# Reviewing mutations in a minibinder against Vibrio DOPA 4,5-dioxygenase

This site on Vibrio DOPA 4,5-dioxygenase asks a binder to handle several kinds of chemistry at once. Its strands present histidines and a glutamine beside a leucine, while the surrounding loops mix nonpolar side chains, accessible backbone and charges of both signs. A binder has to cover the greasy parts without stranding the polar ones.

Target sequence: MTLPSKGFEHYHAHVYFDQSTLEKATQLRQRIADKFDLVLGRVHNKPVGPHPCWSYQVLFTQEVFEELIAWLDSHRDGLTVLLHPEAGEFLIDHTQRAGWLGEPVALNLGTKD

The starting design, a helical minibinder of 79 residues: QPLTPAEENDQWWIEYLQDEIIQTLLQQAVIRGLRRQERRIRRRLERMLEGRTLAELERMLRRYRRELRALRRAHRAAQ

A model of the two together, with the target as the first chain:
């Protein structure tokens, strides 16, 4: 586990999955919705933006930072989760400031040649 | 017909920007006390963003992020 940089107010979590883990990821998404009052993104069954696999996002704040991250790590059941602040610096937010639950994956950051 | 690598990359970024815009506007809605209307607002935003070009979405995201930053500043000042 690598925590994202602390000290920001707003964060994203991205739960990564694929066809073989879709059911697991969907169940996790529902559990997040049941336990936390957070904005959840739609489920993508394809890569989008920097995300090289299937994913959905969870918007959270520093207020629930410790609780949400600990809960995700305990319940992700082998799924990889990208964590980053939403601080207006796309590359830095997704590299230097990013954290990972599970095995990191290479992000598509190609718009910055 | 399969997309070329460049067209595939454009599509990935179009959908990414749509999500970022929706997220940005939903965060504005939360600050404005409209959290309970999230599903209705999301559906409206999805319709609004359908068919927009990459360039349009980039301009919209920059605008809405500026508005969110201003809204966050005003909200903090009122507390």

Every structure here is a model, and every effect on binding is computed from such models rather than measured. Each step is compared with the current lead, which is initially the starting design.

## Step 1: Y16V and D19W

With Y16V and D19W in helix 1, the modelled interface deteriorates sharply. In the lead, binder Y16 rests on target G49, P50 and F90, while binder D19 forms a salt bridge with target R42 and a hydrogen bond with H44. The variant cannot be placed reliably. Losing either the ring or the carboxylate could be responsible.

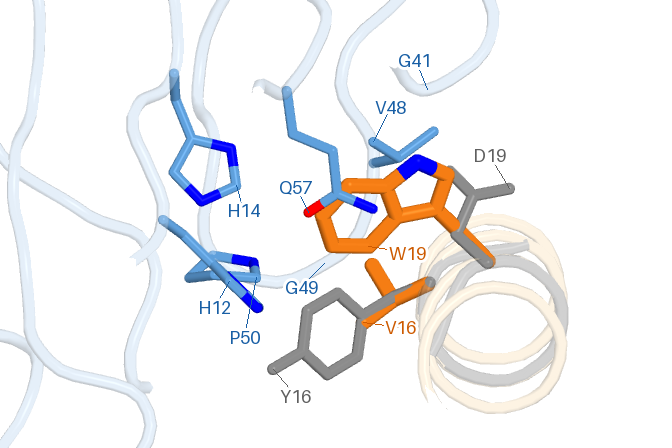
Y16V and D19W laid onto the earlier pose, with old side chains gray, new ones orange and target residues, including G49, P50 and Q57, blue. In every panel, a dashed line is a polar contact in that particular model; the text follows the consensus of the predictions, so the two can differ.

## Step 2: W13H

W13H, also in helix 1, is predicted to be severely damaging. The tryptophan covers target G49, P50, F90 and T111, and the histidine variant finds no convincing binding mode. A smaller, more polar ring may give up packing that this version of the binder depends on.

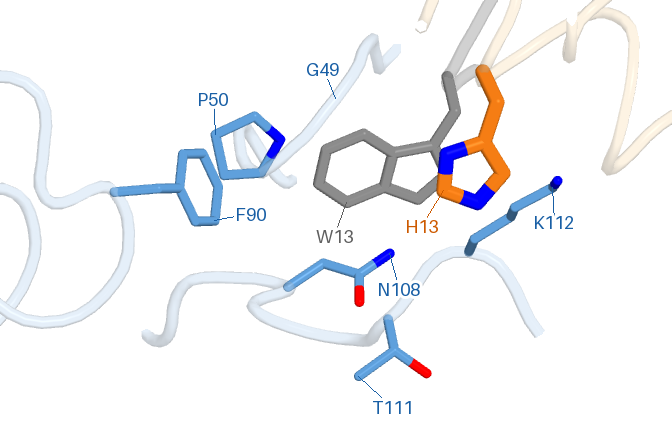
W13H beside target G49, P50, F90 and T111.

## Step 3: E20D and R65K

Combining E20D in helix 1 with R65K in helix 3 makes the design less likely to bind, by the model. Both original residues only graze the target. Binder K65 gains a salt bridge to target E86, and binder D20 hydrogen-bonds to target H12 but also lies near E86. Repulsion between the acids may outweigh the gains, though neither mutation is isolated here.

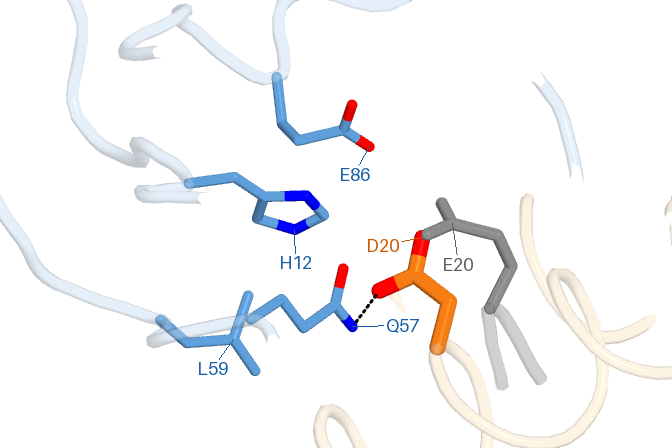
E20D with target H12, Q57 and E86.

## Step 4: N9E and E20Q

The helix 1 pair N9E and E20Q is predicted to be tolerated. Glancing contacts become hydrogen bonds, from binder E9 to target N108 and from binder Q20 to target Q57. These bring no net benefit, perhaps because they merely replace bonds to water, and the lead stays.

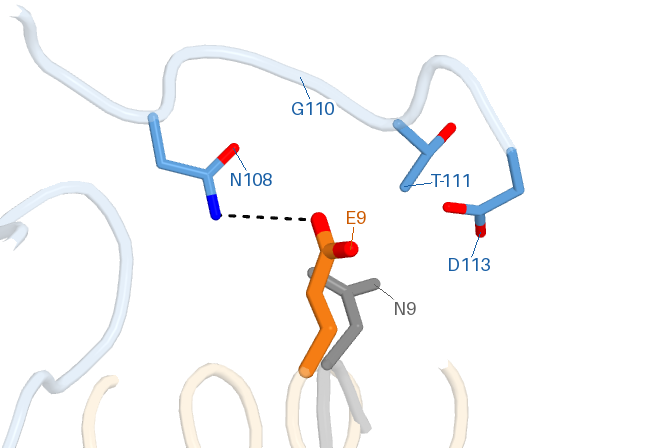
N9E near target N108 and T111.

## Step 5: E15H and R35E

E15H in helix 1 and R35E in a loop leave the design far less likely to bind, by the model. Binder E15 originally pairs with target K46, while binder R35 pairs with target D37 and bonds to the L38 backbone. No dependable pose remains, plausibly because both charge pairs go and an acid would now face D37.

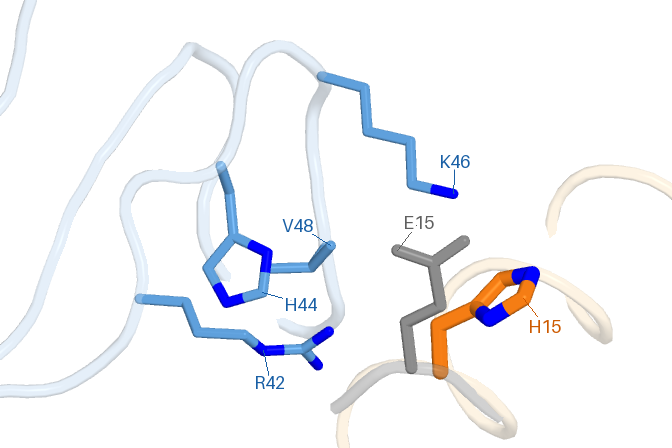
E15H alongside target H44 and K46.

## Step 6: W12R

The modelled interface improves with W12R in helix 1, and this variant becomes the current lead. Arginine keeps the tryptophan's packing against target P47 and V48 and the main-chain hydrogen bond to G49. It adds packing on G49 and another bond to that residue's backbone. A flexible chain tipped with donors may suit this loop, where glycine leaves the backbone accessible.

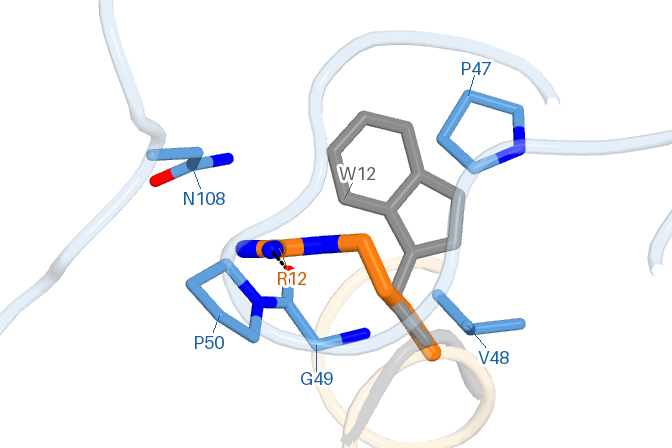
W12R against target P47, V48 and G49.

## Step 7: R12F

R12F is predicted to be highly damaging, so binder R12 stays. Phenylalanine still lies against target P47, V48 and G49, but the hydrogen bonds to G49 disappear, as does the distant bond from binder R72 to target H10. Packing alone seems a poor substitute in this pose.

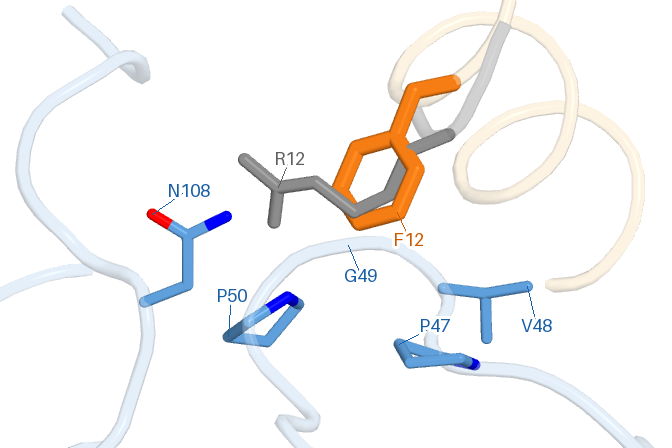
R12F at target P47, V48 and G49.

## Step 8: R65K and R76H

Making R65K and R76H in helix 3 leaves the modelled interface about level, and neither is kept. In the current lead, binder R65 forms a salt bridge with target E86, which lysine preserves. Histidine gives up the bridge from binder R76 to target E9, suggesting that this pairing is dispensable.

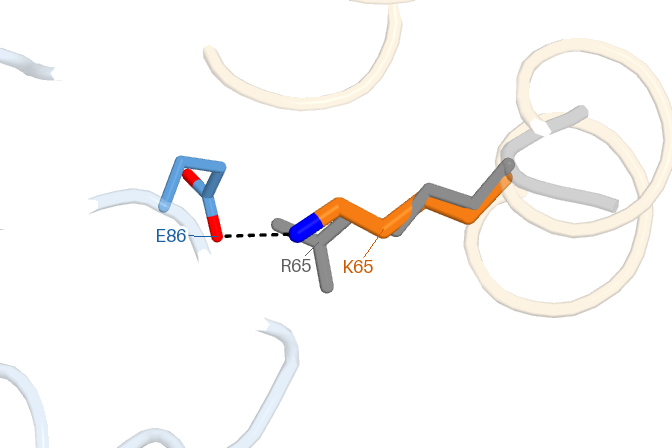
R65K next to target E86.

## Step 9: R42K and R65F

R42K in helix 2 and R65F in helix 3 are predicted to be tolerated together, without displacing the lead. Binder R42 bonds to the backbone of target L40, whereas lysine loses that bond and sits near the like-charged target R29. Binder F65 exchanges the salt bridge for packing on target E86 and G88. Binder Q27 and R72 pick up polar contacts with E86, which may compensate.

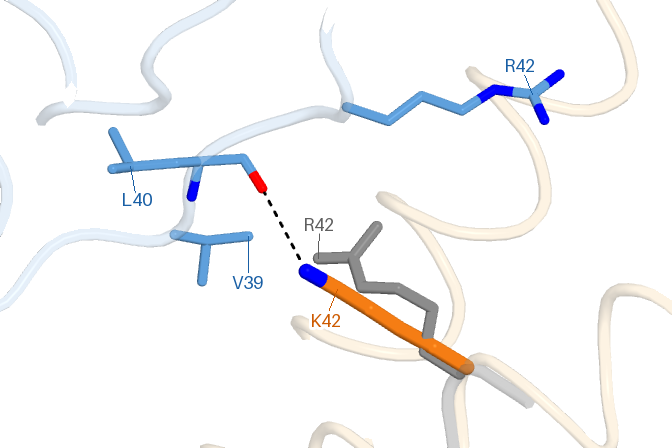
Binder mutation R42K near target V39, L40 and R42.

## Step 10: R72S

With R72S in helix 3, the modelled interface improves greatly, and the mutation is carried forward. Arginine both leans on target H10 and hydrogen-bonds to it, while serine keeps only a hydrogen bond. Elsewhere, binder L68 settles onto target H10, binder R65 onto target E86 and binder Q23 onto target Q57. Removing bulk probably lets these residues seat better.

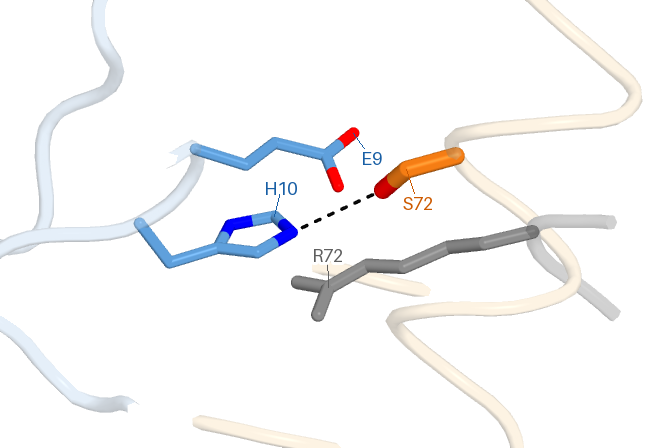
R72S beside target E9 and H10.

## Step 11: S72A

The S72A variant is about as likely to bind, by the model, and serine is retained. Alanine cannot make the hydrogen bond to target H10 and only brushes E9 and H10. This suggests that small size matters more here than the hydroxyl does.

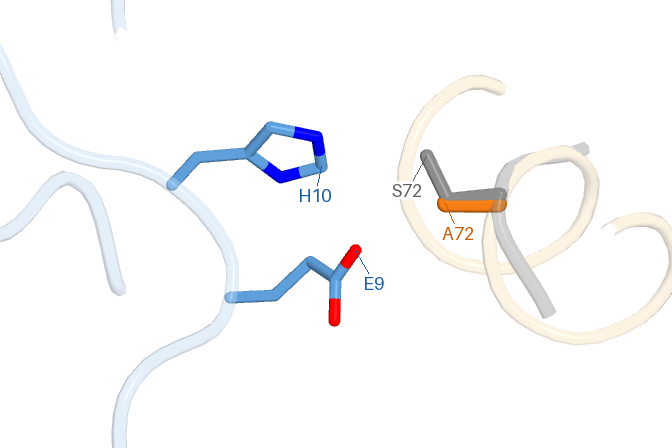
S72A with target E9 and H10.

## Step 12: W13E and Q23I

Together, W13E and Q23I in helix 1 are predicted to be advantageous, and both enter the lead. Binder I23 keeps the glutamine's contacts with target Q57 and L59 and trades G41 for H12 and V39, a plausible fit for a branched hydrocarbon. Binder E13 abandons most of the tryptophan's packing, and binder R12 loses its hold on target G49.

Meanwhile, binder E15, Q18 and D19 gain contacts with target K46, R42 and G41, respectively. This redistribution may explain why the tryptophan can go here but not in step 2, although the two mutations' contributions cannot be separated.

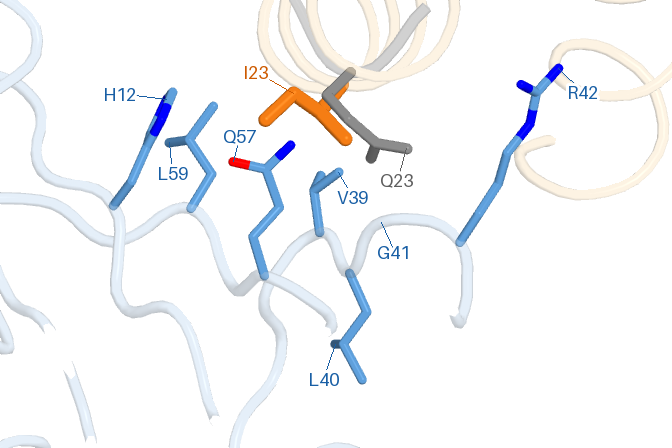
Q23I among target H12, V39, Q57 and L59.

## Step 13: L68T

L68T in helix 3 makes binding less likely, by the model. Leucine lies against target H10, whereas the shorter, more polar threonine holds no lasting target contact. Binder I23 also loses target H12 and V39, so the leucine may help position more than its own helix.

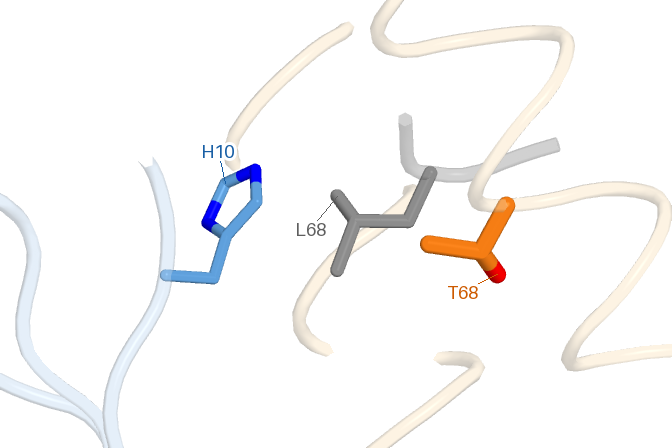
L68T beside target H10.

## Step 14: E20Q and V30M

When E20Q and V30M are combined in helix 1, the modelled interface deteriorates. Binder Q20 keeps the bond to target Q57 and removes a like charge near E86. Methionine reaches target D37, L38 and V39, where valine only skims V39. These apparent gains do not explain the result, but the cost may lie in contacts lost by binder E15, Q18 and D19.

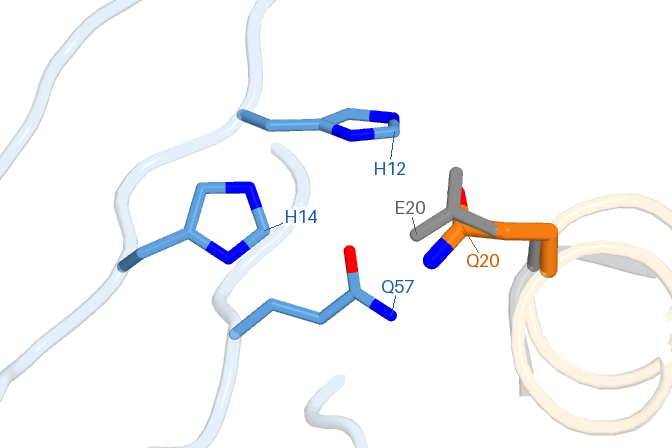
E20Q near target H12, H14 and Q57.

## Step 15: I22E

I22E in helix 1 is predicted to be neutral and is not adopted. Glutamate turns a marginal contact with target R42 into a salt bridge, while binder R35 loses its packing against target L38. The cost of desolvating the charges may cancel their attraction.

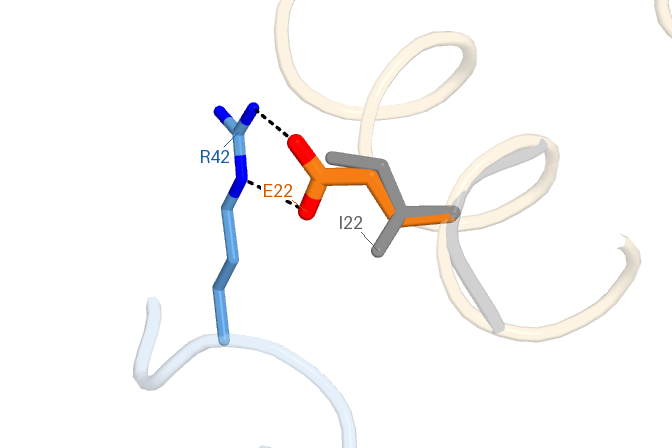
I22E next to target R42.

## Step 16: R12Y

R12Y leaves the modelled interface essentially as good as before, and arginine stays. In this lead, binder R12 rests only on target K46, and tyrosine adds P47. The bonds to target G49 are already absent, which may be why a ring is accepted now but not in step 7.

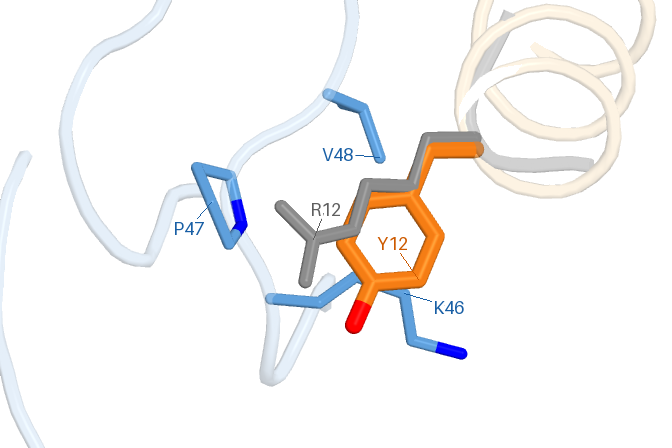
R12Y against target K46, P47 and V48.

## Step 17: V30F

V30F in helix 1 is predicted to be tolerated, with no advantage. The larger ring makes fuller contact with target V39, but binder R35 loses its packing and backbone hydrogen bond at target L38. One contact appears to come at the expense of another.

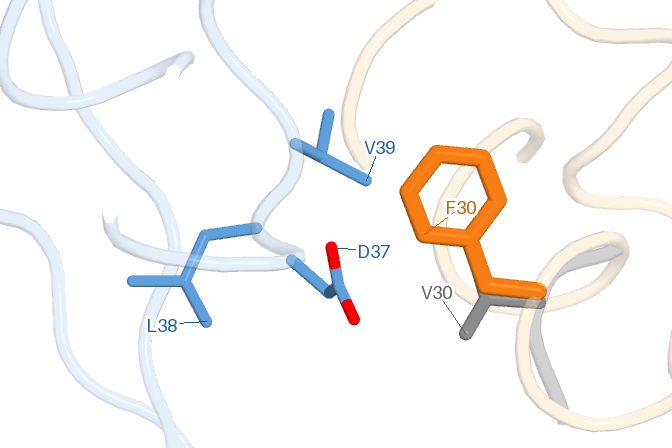
V30F alongside target D37, L38 and V39.

## The design with W12R, W13E, Q23I and R72S

The best design overall is the lead from step 12. Its interface is confidently modelled, and it is far more likely to bind than the start, by the model.

Its sequence: QPLTPAEENDQREIEYLQDEIIITLLQQAVIRGLRRQERRIRRRLERMLEGRTLAELERMLRRYRRELRALSRAHRAAQ

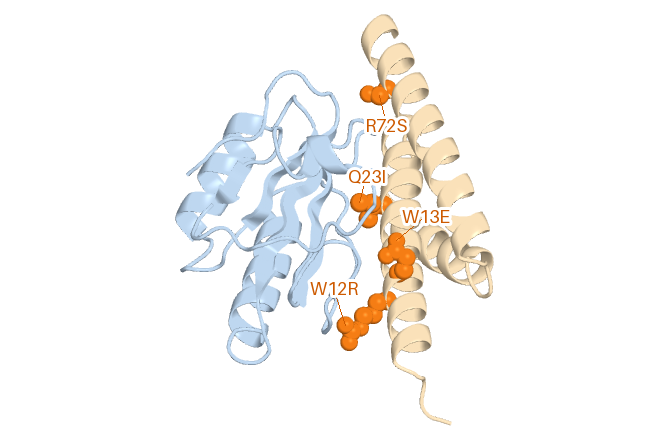
The whole final complex, with the target pale blue, the binder pale orange and side chains that differ from the start as orange spheres.

## What this target wants from a binder

The predictions favor a first helix that combines nonpolar packing with matched polar groups. In the best design, aromatic Y16 covers target V48, G49 and P50, and aliphatic I23 meets target H12, V39, Q57 and L59. Binder E15 pairs with target K46, and binder D19 hydrogen-bonds to target H44, Q57 and the R42 backbone. From the binder's loop, R35 supplies a positive partner for target D37. The evidence for these positions comes from paired mutations, so their individual weights are uncertain.

On helix 3, the predictions favor leucine at binder position 68 against target H10, and a small residue, serine or alanine, at 72. Arginine is preferred at binder position 12 while it can bond to target G49, and replacing binder W13 is favorable only as glutamate alongside Q23I.

The models argue against arginine at binder position 72, threonine at 68, and the joint loss of Y16 and D19 or of E15 and R35. Extra hydrogen bonds, salt bridges or bulk at binder positions 9, 20, 22 and 30 bring no predicted gain in the variants tried, so any new contact should be weighed against those it disturbs.